# Nanobody edits against a Nocardioides DUF6318 protein

Target, a DUF6318 domain-containing protein from Nocardioides (possibly one domain of it): MRRHLAYAAALLLALTACSGDDPEPKVADPTPSASPSPSESAAPAKEEWEKKTDDGAVAFVEHWVDVFNKARSGGDTEELSRLSSPDCETCSNFMKLIDQIYGAGGSVETKGWRVAQFGEPLNSPAAESVLPISVDQAPQILRKTADSKPQRNSGGRAGFIAFIAWNSGRWQMTRLDITE

Starting binder, a 126-residue nanobody (VHH): QVQLQESGGGLVQAGGSLRLSCAASGGTSSINRMAWFRQAPGKAREFAAGISVDFDVTDYEDSVKGRFTISRDNAKNTMYLQMNSLKPEDTAVYYCAALSENYLFGPPRRGSYDYWGKGTQVTVSS

Predicted structure:
Amino acid sequence: MRRHLAYAAALLLALTACSGDDPEPKVADPTPSASPSPSESAAPAKEEWEKKTDDGAVAFVEHWVDVFNKARSGGDTEELSRLSSPDCETCSNFMKLIDQIYGAGGSVETKGWRVAQFGEPLNSPAAESVLPISVDQAPQILRKTADSKPQRNSGGRAGFIAFIAWNSGRWQMTRLDITE
Amino acid sequence: QVQLQESGGGLVQAGGSLRLSCAASGGTSSINRMAWFRQAPGKAREFAAGISVDFDVTDYEDSVKGRFTISRDNAKNTMYLQMNSLKPEDTAVYYCAALSENYLFGPPRRGSYDYWGKGTQVTVSS
Repeated sequence: MRRHLAYAAALLLALTACSGDDPEPKVADPTPSASPSPSESAAPAKEEWEKKTDDGAVAFVEHWVDVFNKARSGGDTEELSRLSSPDCETCSNFMKLIDQIYGAGGSVETKGWRVAQFGEPLNSPAAESVLPISVDQAPQILRKTADSKPQRNSGGRAGFIAFIAWNSGRWQMTRLDITE
Repeated sequence: QVQLQESGGGLVQAGGSLRLSCAASGGTSSINRMAWFRQAPGKAREFAAGISVDFDVTDYEDSVKGRFTISRDNAKNTMYLQMNSLKPEDTAVYYCAALSENYLFGPPRRGSYDYWGKGTQVTVSS
């Protein structure tokens, strides 16, 4: 009984201590901006993909895929760039392709990617999560320029290994490897 | 039907360089991606490098990054692999492959290529 209470208290302290953003909605102080005190308690709850947890890592990969789908359909890579490390070559190549297509007046039409399955996490350093994934790729219609004839691919199931790292209070995709 | 012919393989000492070529012929206007695969003795065939025909996009297997450079001459329908700083573990048969479907995002690294060359041997001695 006492150890469970102490553990619960330690959890509460951990939630307030270092960075631990707490997903519980905070009761807003009514108020004037004059009293900034734990405005942290009024901060919006974090989404699951914003948490430094195993479930957060999984949720981040799904969120990254959703943002990638949005970037492909709309041509705006800014949000995907914020979720990706500059060192992620695959991420950079994807954003470069999107920018080139939409900059030339082209388009990408697809329902996008969906993560169908996560495999067992691979052994990795503590600040990194390495997640094998299976991705369902919807068929895609590409127009390279406004005047180009459409090109189609059939989509299909593909394998990847997602490497994500927690850095400066957030997850980023640091590497995305194509597998067989 | 598309045909692929590799050339430029041979014997080279470690630290040396080779340049492989893959000439494509027959219906090549439908090709959207080309790649080099390699098969070392006793191992499965593995992706080494790929290039999209229509865009400035290349990708490399980690073990060759910084040492190998893939390029293409569109006028000649020829793909090249410049291999520098060769190591004994680069010893393999190198295969040219081509793909007609346009997979820009996550192009396949095995199994989906429509056309294959017969391969060229690269041997790197110590």

The target site spans helices (Phe68, Arg72 and the stretch from Glu89 to Ile101), strands (including Gln137, Leu142, Gln151, Asn153, Phe160 and Ile178) and loops (Lys144, Ser154, Glu180). Numbering is sequential along each chain, not by an antibody scheme. Nothing here is measured: structures and binding effects all come from a model. Each mutant is compared with the parent sequence, meaning the best design so far.

Mutant 1. L104I, in CDR3, is predicted to leave binding about the same. Isoleucine lies against target Leu97 and Leu142 just as leucine does, which suggests that either branched nonpolar shape suits this spot. The parent sequence stays.

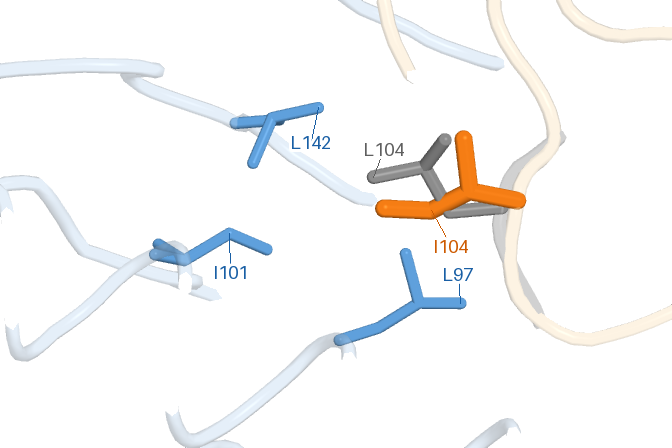
L104I beside target Leu97, Ile101 and Leu142, with the old side chain gray, the new one orange and target residues blue. Here and below, any dashes link polar atoms that lie close in one sampled model; the text counts only contacts that most of the models share.

Mutant 2. F55L, in CDR2, is predicted to diminish binding. The phenylalanine covers target Leu97, Gln100, Ile101 and Lys144, while leucine reaches only the first two, probably because it is too small to span the patch. Phe55 is retained.

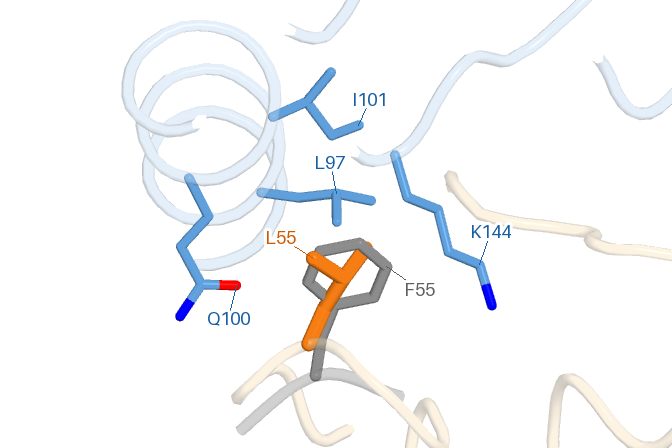
F55L with target Leu97, Gln100, Ile101 and Lys144.

Mutant 3. D56F, in CDR2, is predicted to be harmful. The aspartate makes a salt bridge and a backbone hydrogen bond with target Lys96. Phenylalanine has no charge to offer the lysine and finds no lasting contact, so the edit is dropped.

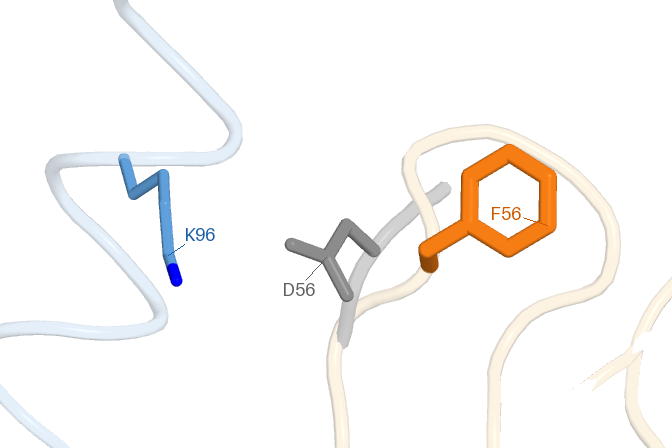
D56F near target Lys96.

Mutant 4. With F55P, predicted binding falls sharply. Proline only grazes target Leu97 and Gln100, giving up most of the surface the aromatic ring covers, and some CDR3 contacts are lost too. Proline may also strain the CDR2 backbone. The binder keeps Phe55.

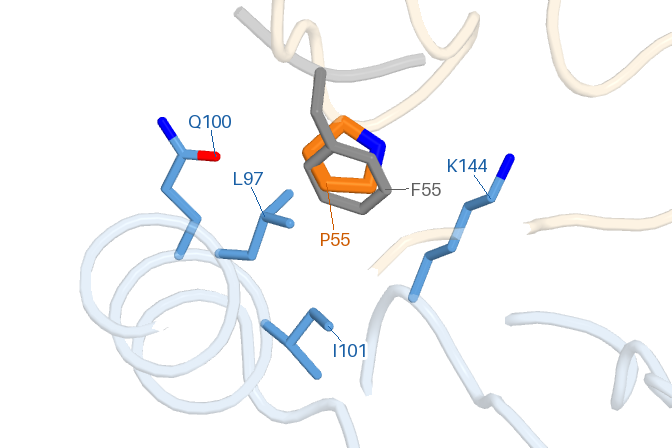
F55P alongside target Leu97, Gln100, Ile101 and Lys144.

Mutant 5. E101S, in CDR3, is predicted to be harmless but brings no gain. The glutamate rests on target Asn153 and hydrogen-bonds to Ser154, whereas serine just brushes Asn153. Those bonds seem to contribute little, perhaps because water competes for them. The parent sequence is unchanged.

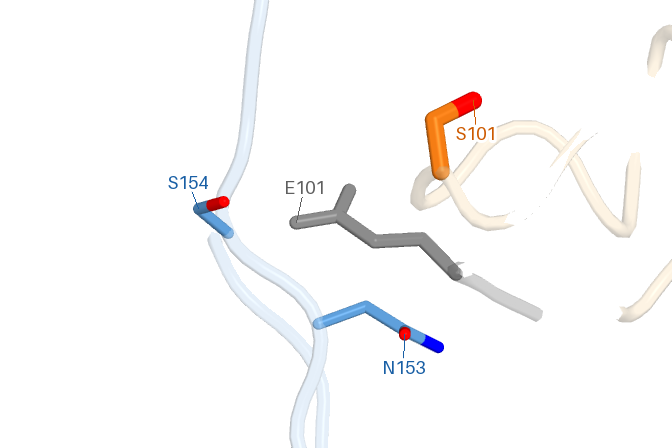
E101S with target Asn153 and Ser154.

Mutant 6. R109F, in CDR3, is predicted to diminish binding greatly and is discarded. The arginine leans on target Ile178, but the mutant cannot be placed on the target reliably. A positive charge may matter near target Glu180, though that is uncertain without a dependable structure.

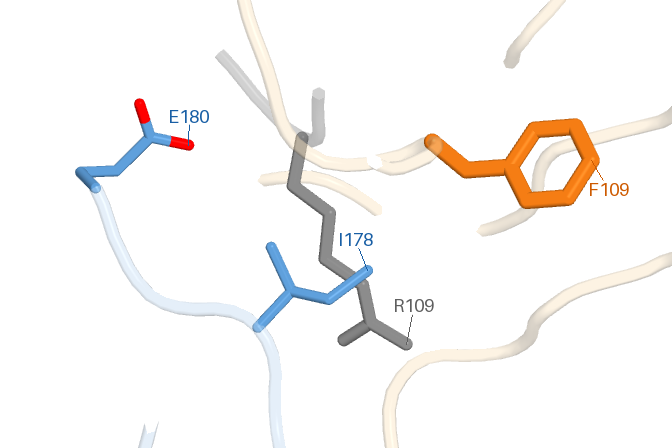
R109F laid onto the parent's pose, near target Ile178 and Glu180.

Mutant 7. G106F, in CDR3, is predicted to boost binding. Glycine only skims target Phe94, Gln137, Phe160 and Ile178, while phenylalanine settles against Gln137, Ala158 and Ile178. The gain probably comes from covering a largely nonpolar surface that glycine leaves open. This mutant becomes the parent sequence.

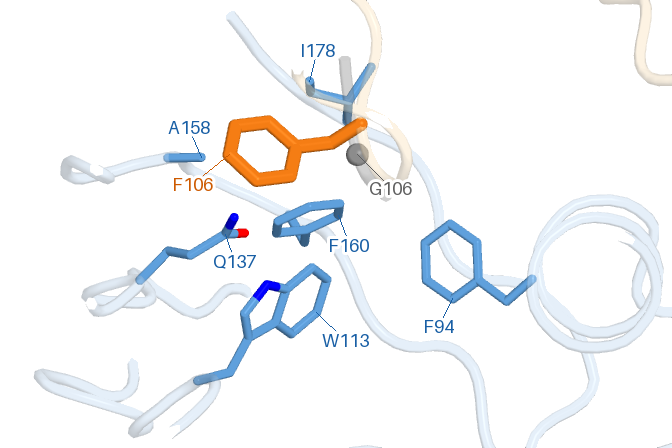
G106F among target Phe94, Trp113, Gln137, Ala158, Phe160 and Ile178.

Mutant 8. D56Q is predicted to be harmful. In the current parent sequence, Asp56 makes backbone hydrogen bonds with target Lys96 and Gln100, and glutamine holds neither. Polarity alone seems insufficient here, and Asp56 stays.

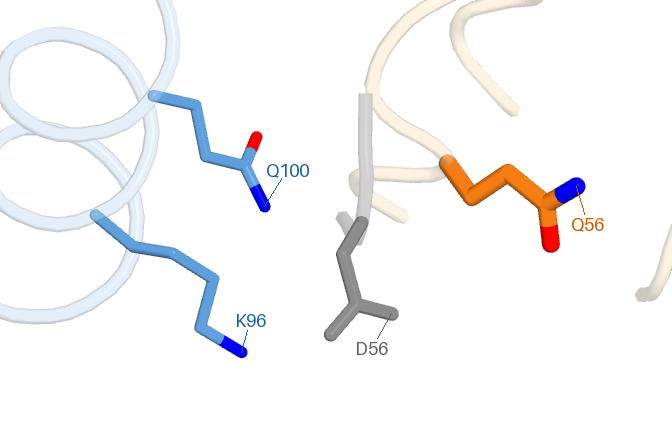
D56Q near target Lys96 and Gln100.

Mutant 9. F106P is predicted to be helpful. Proline trades the phenylalanine's contacts with target Gln137 and Ala158 for Phe94 and Phe160, while keeping Ile178. Its compact ring may fit the aromatic patch better and stiffen CDR3. Binder Arg109 also gains a salt bridge to target Glu89. Pro106 is carried forward.

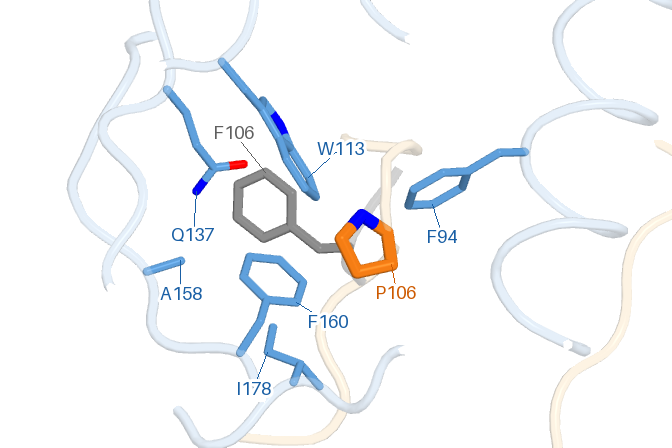
F106P among target Phe94, Trp113, Gln137, Ala158, Phe160 and Ile178.

Mutant 10. D54N, in CDR2, is predicted to diminish binding. The aspartate sits against target Lys144 in a salt bridge, and asparagine scarcely reaches it. Since the two side chains are nearly the same shape, the lost charge is the likely cause. The edit is not kept.

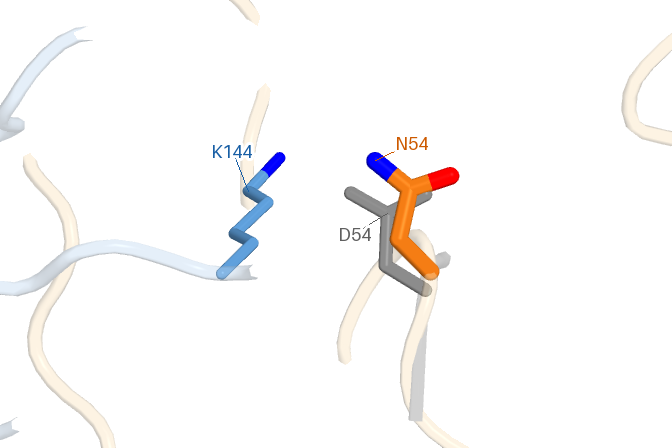
D54N beside target Lys144.

Mutant 11. The model predicts that D56S is harmful, so the parent sequence stands. The backbone hydrogen bond at this position moves from target Gln100 to Lys96, which does little to explain the result. All three replacements remove a negative charge near Lys96, and that may matter even without a steady salt bridge.

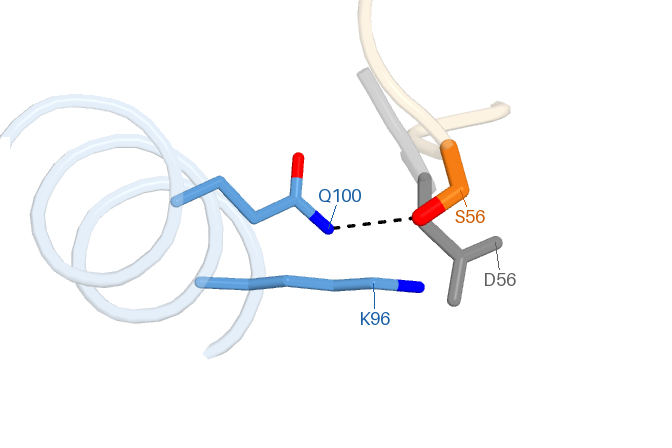
D56S near target Lys96 and Gln100.

Mutant 12. N102Y, in CDR3, is predicted to be very harmful. The asparagine nestles against target Gln151 and hydrogen-bonds to it, whereas tyrosine makes only glancing contact with Asn153. Binder Asp56, Thr58 and Glu101 also lose hydrogen bonds, suggesting that the bulky ring shifts the whole interface. Asn102 remains.

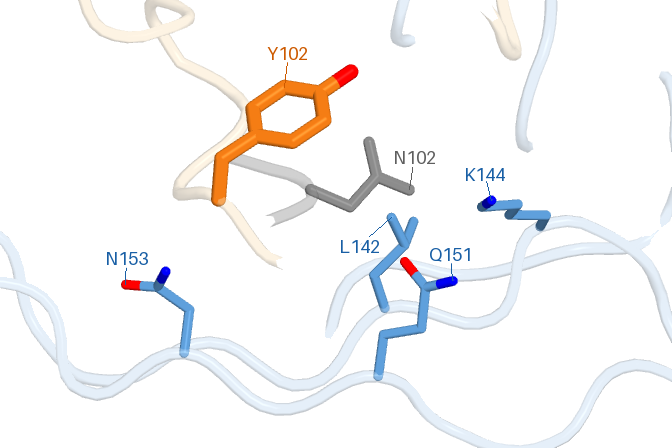
N102Y with target Leu142, Lys144, Gln151 and Asn153.

Mutant 13. N32Y+F105I, in CDR1 and CDR3, is predicted to diminish binding severely and is dropped. In the parent sequence, Asn32 hydrogen-bonds to target Lys144, and Phe105 sits among target Phe68, Arg72, Phe94, Leu97 and Ile98. The mutant has no trustworthy modelled placement. Losing so well surrounded a ring is a plausible cause, but neither edit is tested alone.

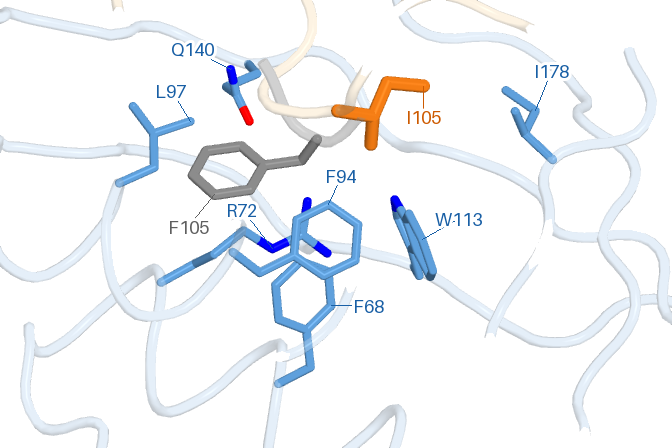
F105I with target Phe68, Arg72, Phe94, Leu97, Trp113, Gln140 and Ile178.

Mutant 14. Y103R+G111S, both in CDR3, is predicted to boost binding. Arginine keeps the tyrosine's contact with target Asn153 and adds a hydrogen bond to the Ser154 backbone, a natural role for a long donor. Position 111 has no lasting target contact before or after, though serine could influence loop shape. The credit cannot be divided, and both edits enter the parent sequence.

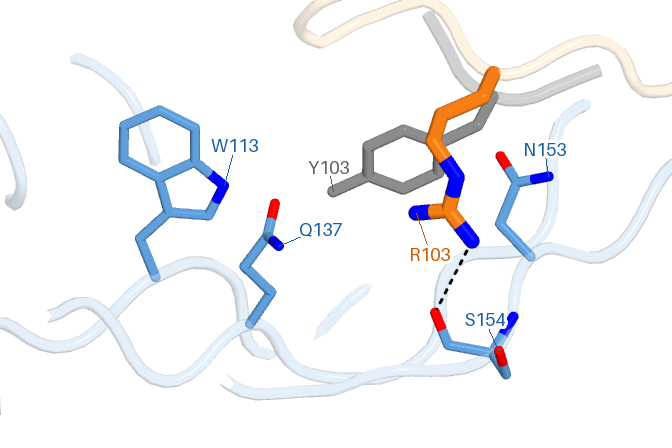
Y103R with target Trp113, Gln137, Asn153 and Ser154.

Mutant 15. For D54Y+F55L, a large loss of binding is predicted. Tyrosine still touches target Lys144 but cannot form the salt bridge. Leucine retains only target Leu97 and a backbone hydrogen bond to Gln100. This agrees with the earlier single edits at both positions, and neither change is kept.

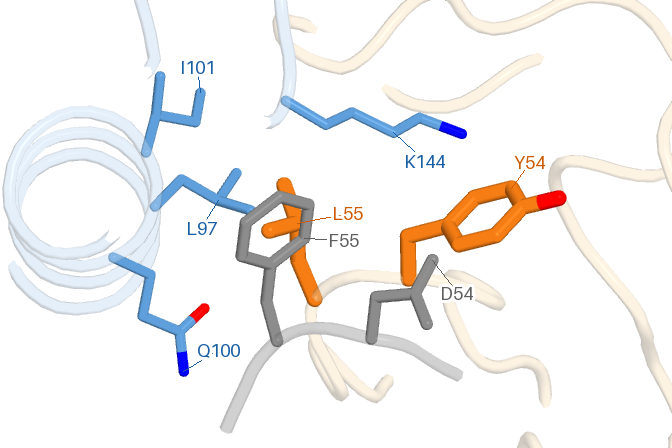
D54Y+F55L with target Leu97, Gln100, Ile101 and Lys144.

Mutant 16. T58Q, in CDR2, is predicted to make little difference. Both residues hydrogen-bond to target Asn93 through the backbone, so the side chain probably matters little. The parent sequence keeps Thr58.

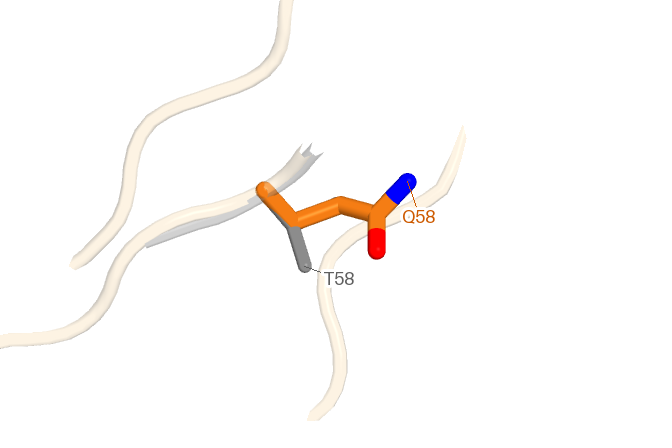
T58Q, with no target residue close enough to be drawn.

Mutant 17. P108N, in CDR3, is predicted to be highly harmful, and Pro108 stays. The proline hardly meets target Glu180, yet without it the model finds no convincing bound arrangement. Direct contacts do not explain this; proline may hold the loop in shape.

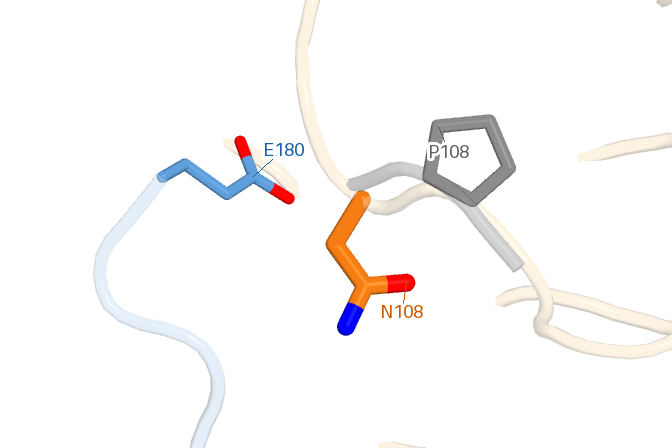
P108N laid onto the parent's pose, near target Glu180.

Mutant 18. D56S+L104I is predicted to diminish binding and is set aside. Serine loses the backbone hydrogen bond to target Gln100 and only brushes Lys96, while isoleucine preserves the contact with Leu97. Given how each edit fares alone, D56S is the likelier cause.

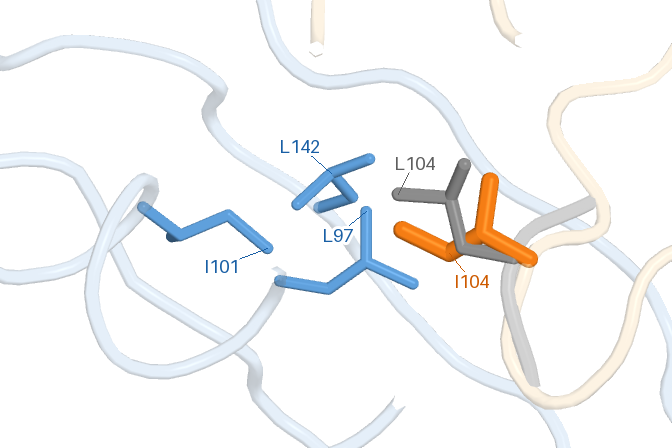
L104I with target Leu97, Ile101 and Leu142.

The best design is mutant 14, which carries Y103R+G106P+G111S. It is predicted to bind far better than the starting nanobody, and its interface is modelled with confidence.

Final sequence: QVQLQESGGGLVQAGGSLRLSCAASGGTSSINRMAWFRQAPGKAREFAAGISVDFDVTDYEDSVKGRFTISRDNAKNTMYLQMNSLKPEDTAVYYCAALSENRLFPPPRRSSYDYWGKGTQVTVSS

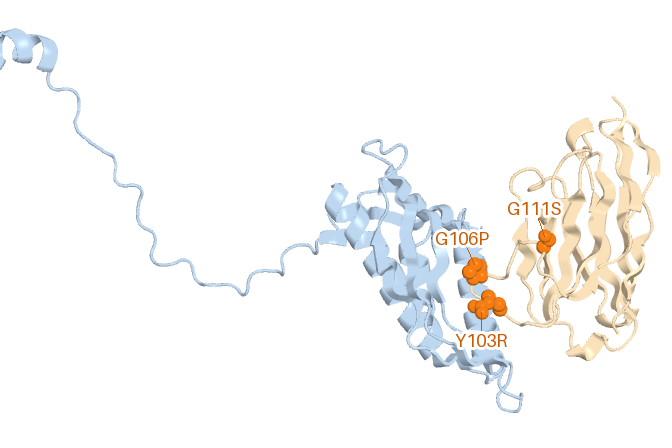
The final complex, with the target pale blue, the binder pale orange and side chains that differ from the start as orange spheres.

The predictions favor a binder that covers the target's nonpolar patches and matches the charges around them. In CDR3, Phe105 occupies the patch around target Phe68, Phe94 and Leu97, though it is never edited alone. Position 106 does best with a compact nonpolar ring against target Phe94, Phe160 and Ile178, with proline ahead of phenylalanine and glycine. Small, polar Asn102 suits target Gln151, and Arg103 is favored together with Ser111. Pro108 is worth keeping, as is Arg109, which joins Arg110 in facing target Glu89 and Glu180.

In CDR2, the predictions favor an aromatic ring at 55 over target Leu97 and Ile101, flanked by Asp54 for target Lys144 and Asp56 near target Lys96. Binder positions 58, 101 and 104 tolerate the single edits tried, without gain. The changes to avoid are neutralizing either aspartate, shrinking Phe55, putting bulk at 102, and replacing Pro108 or Arg109.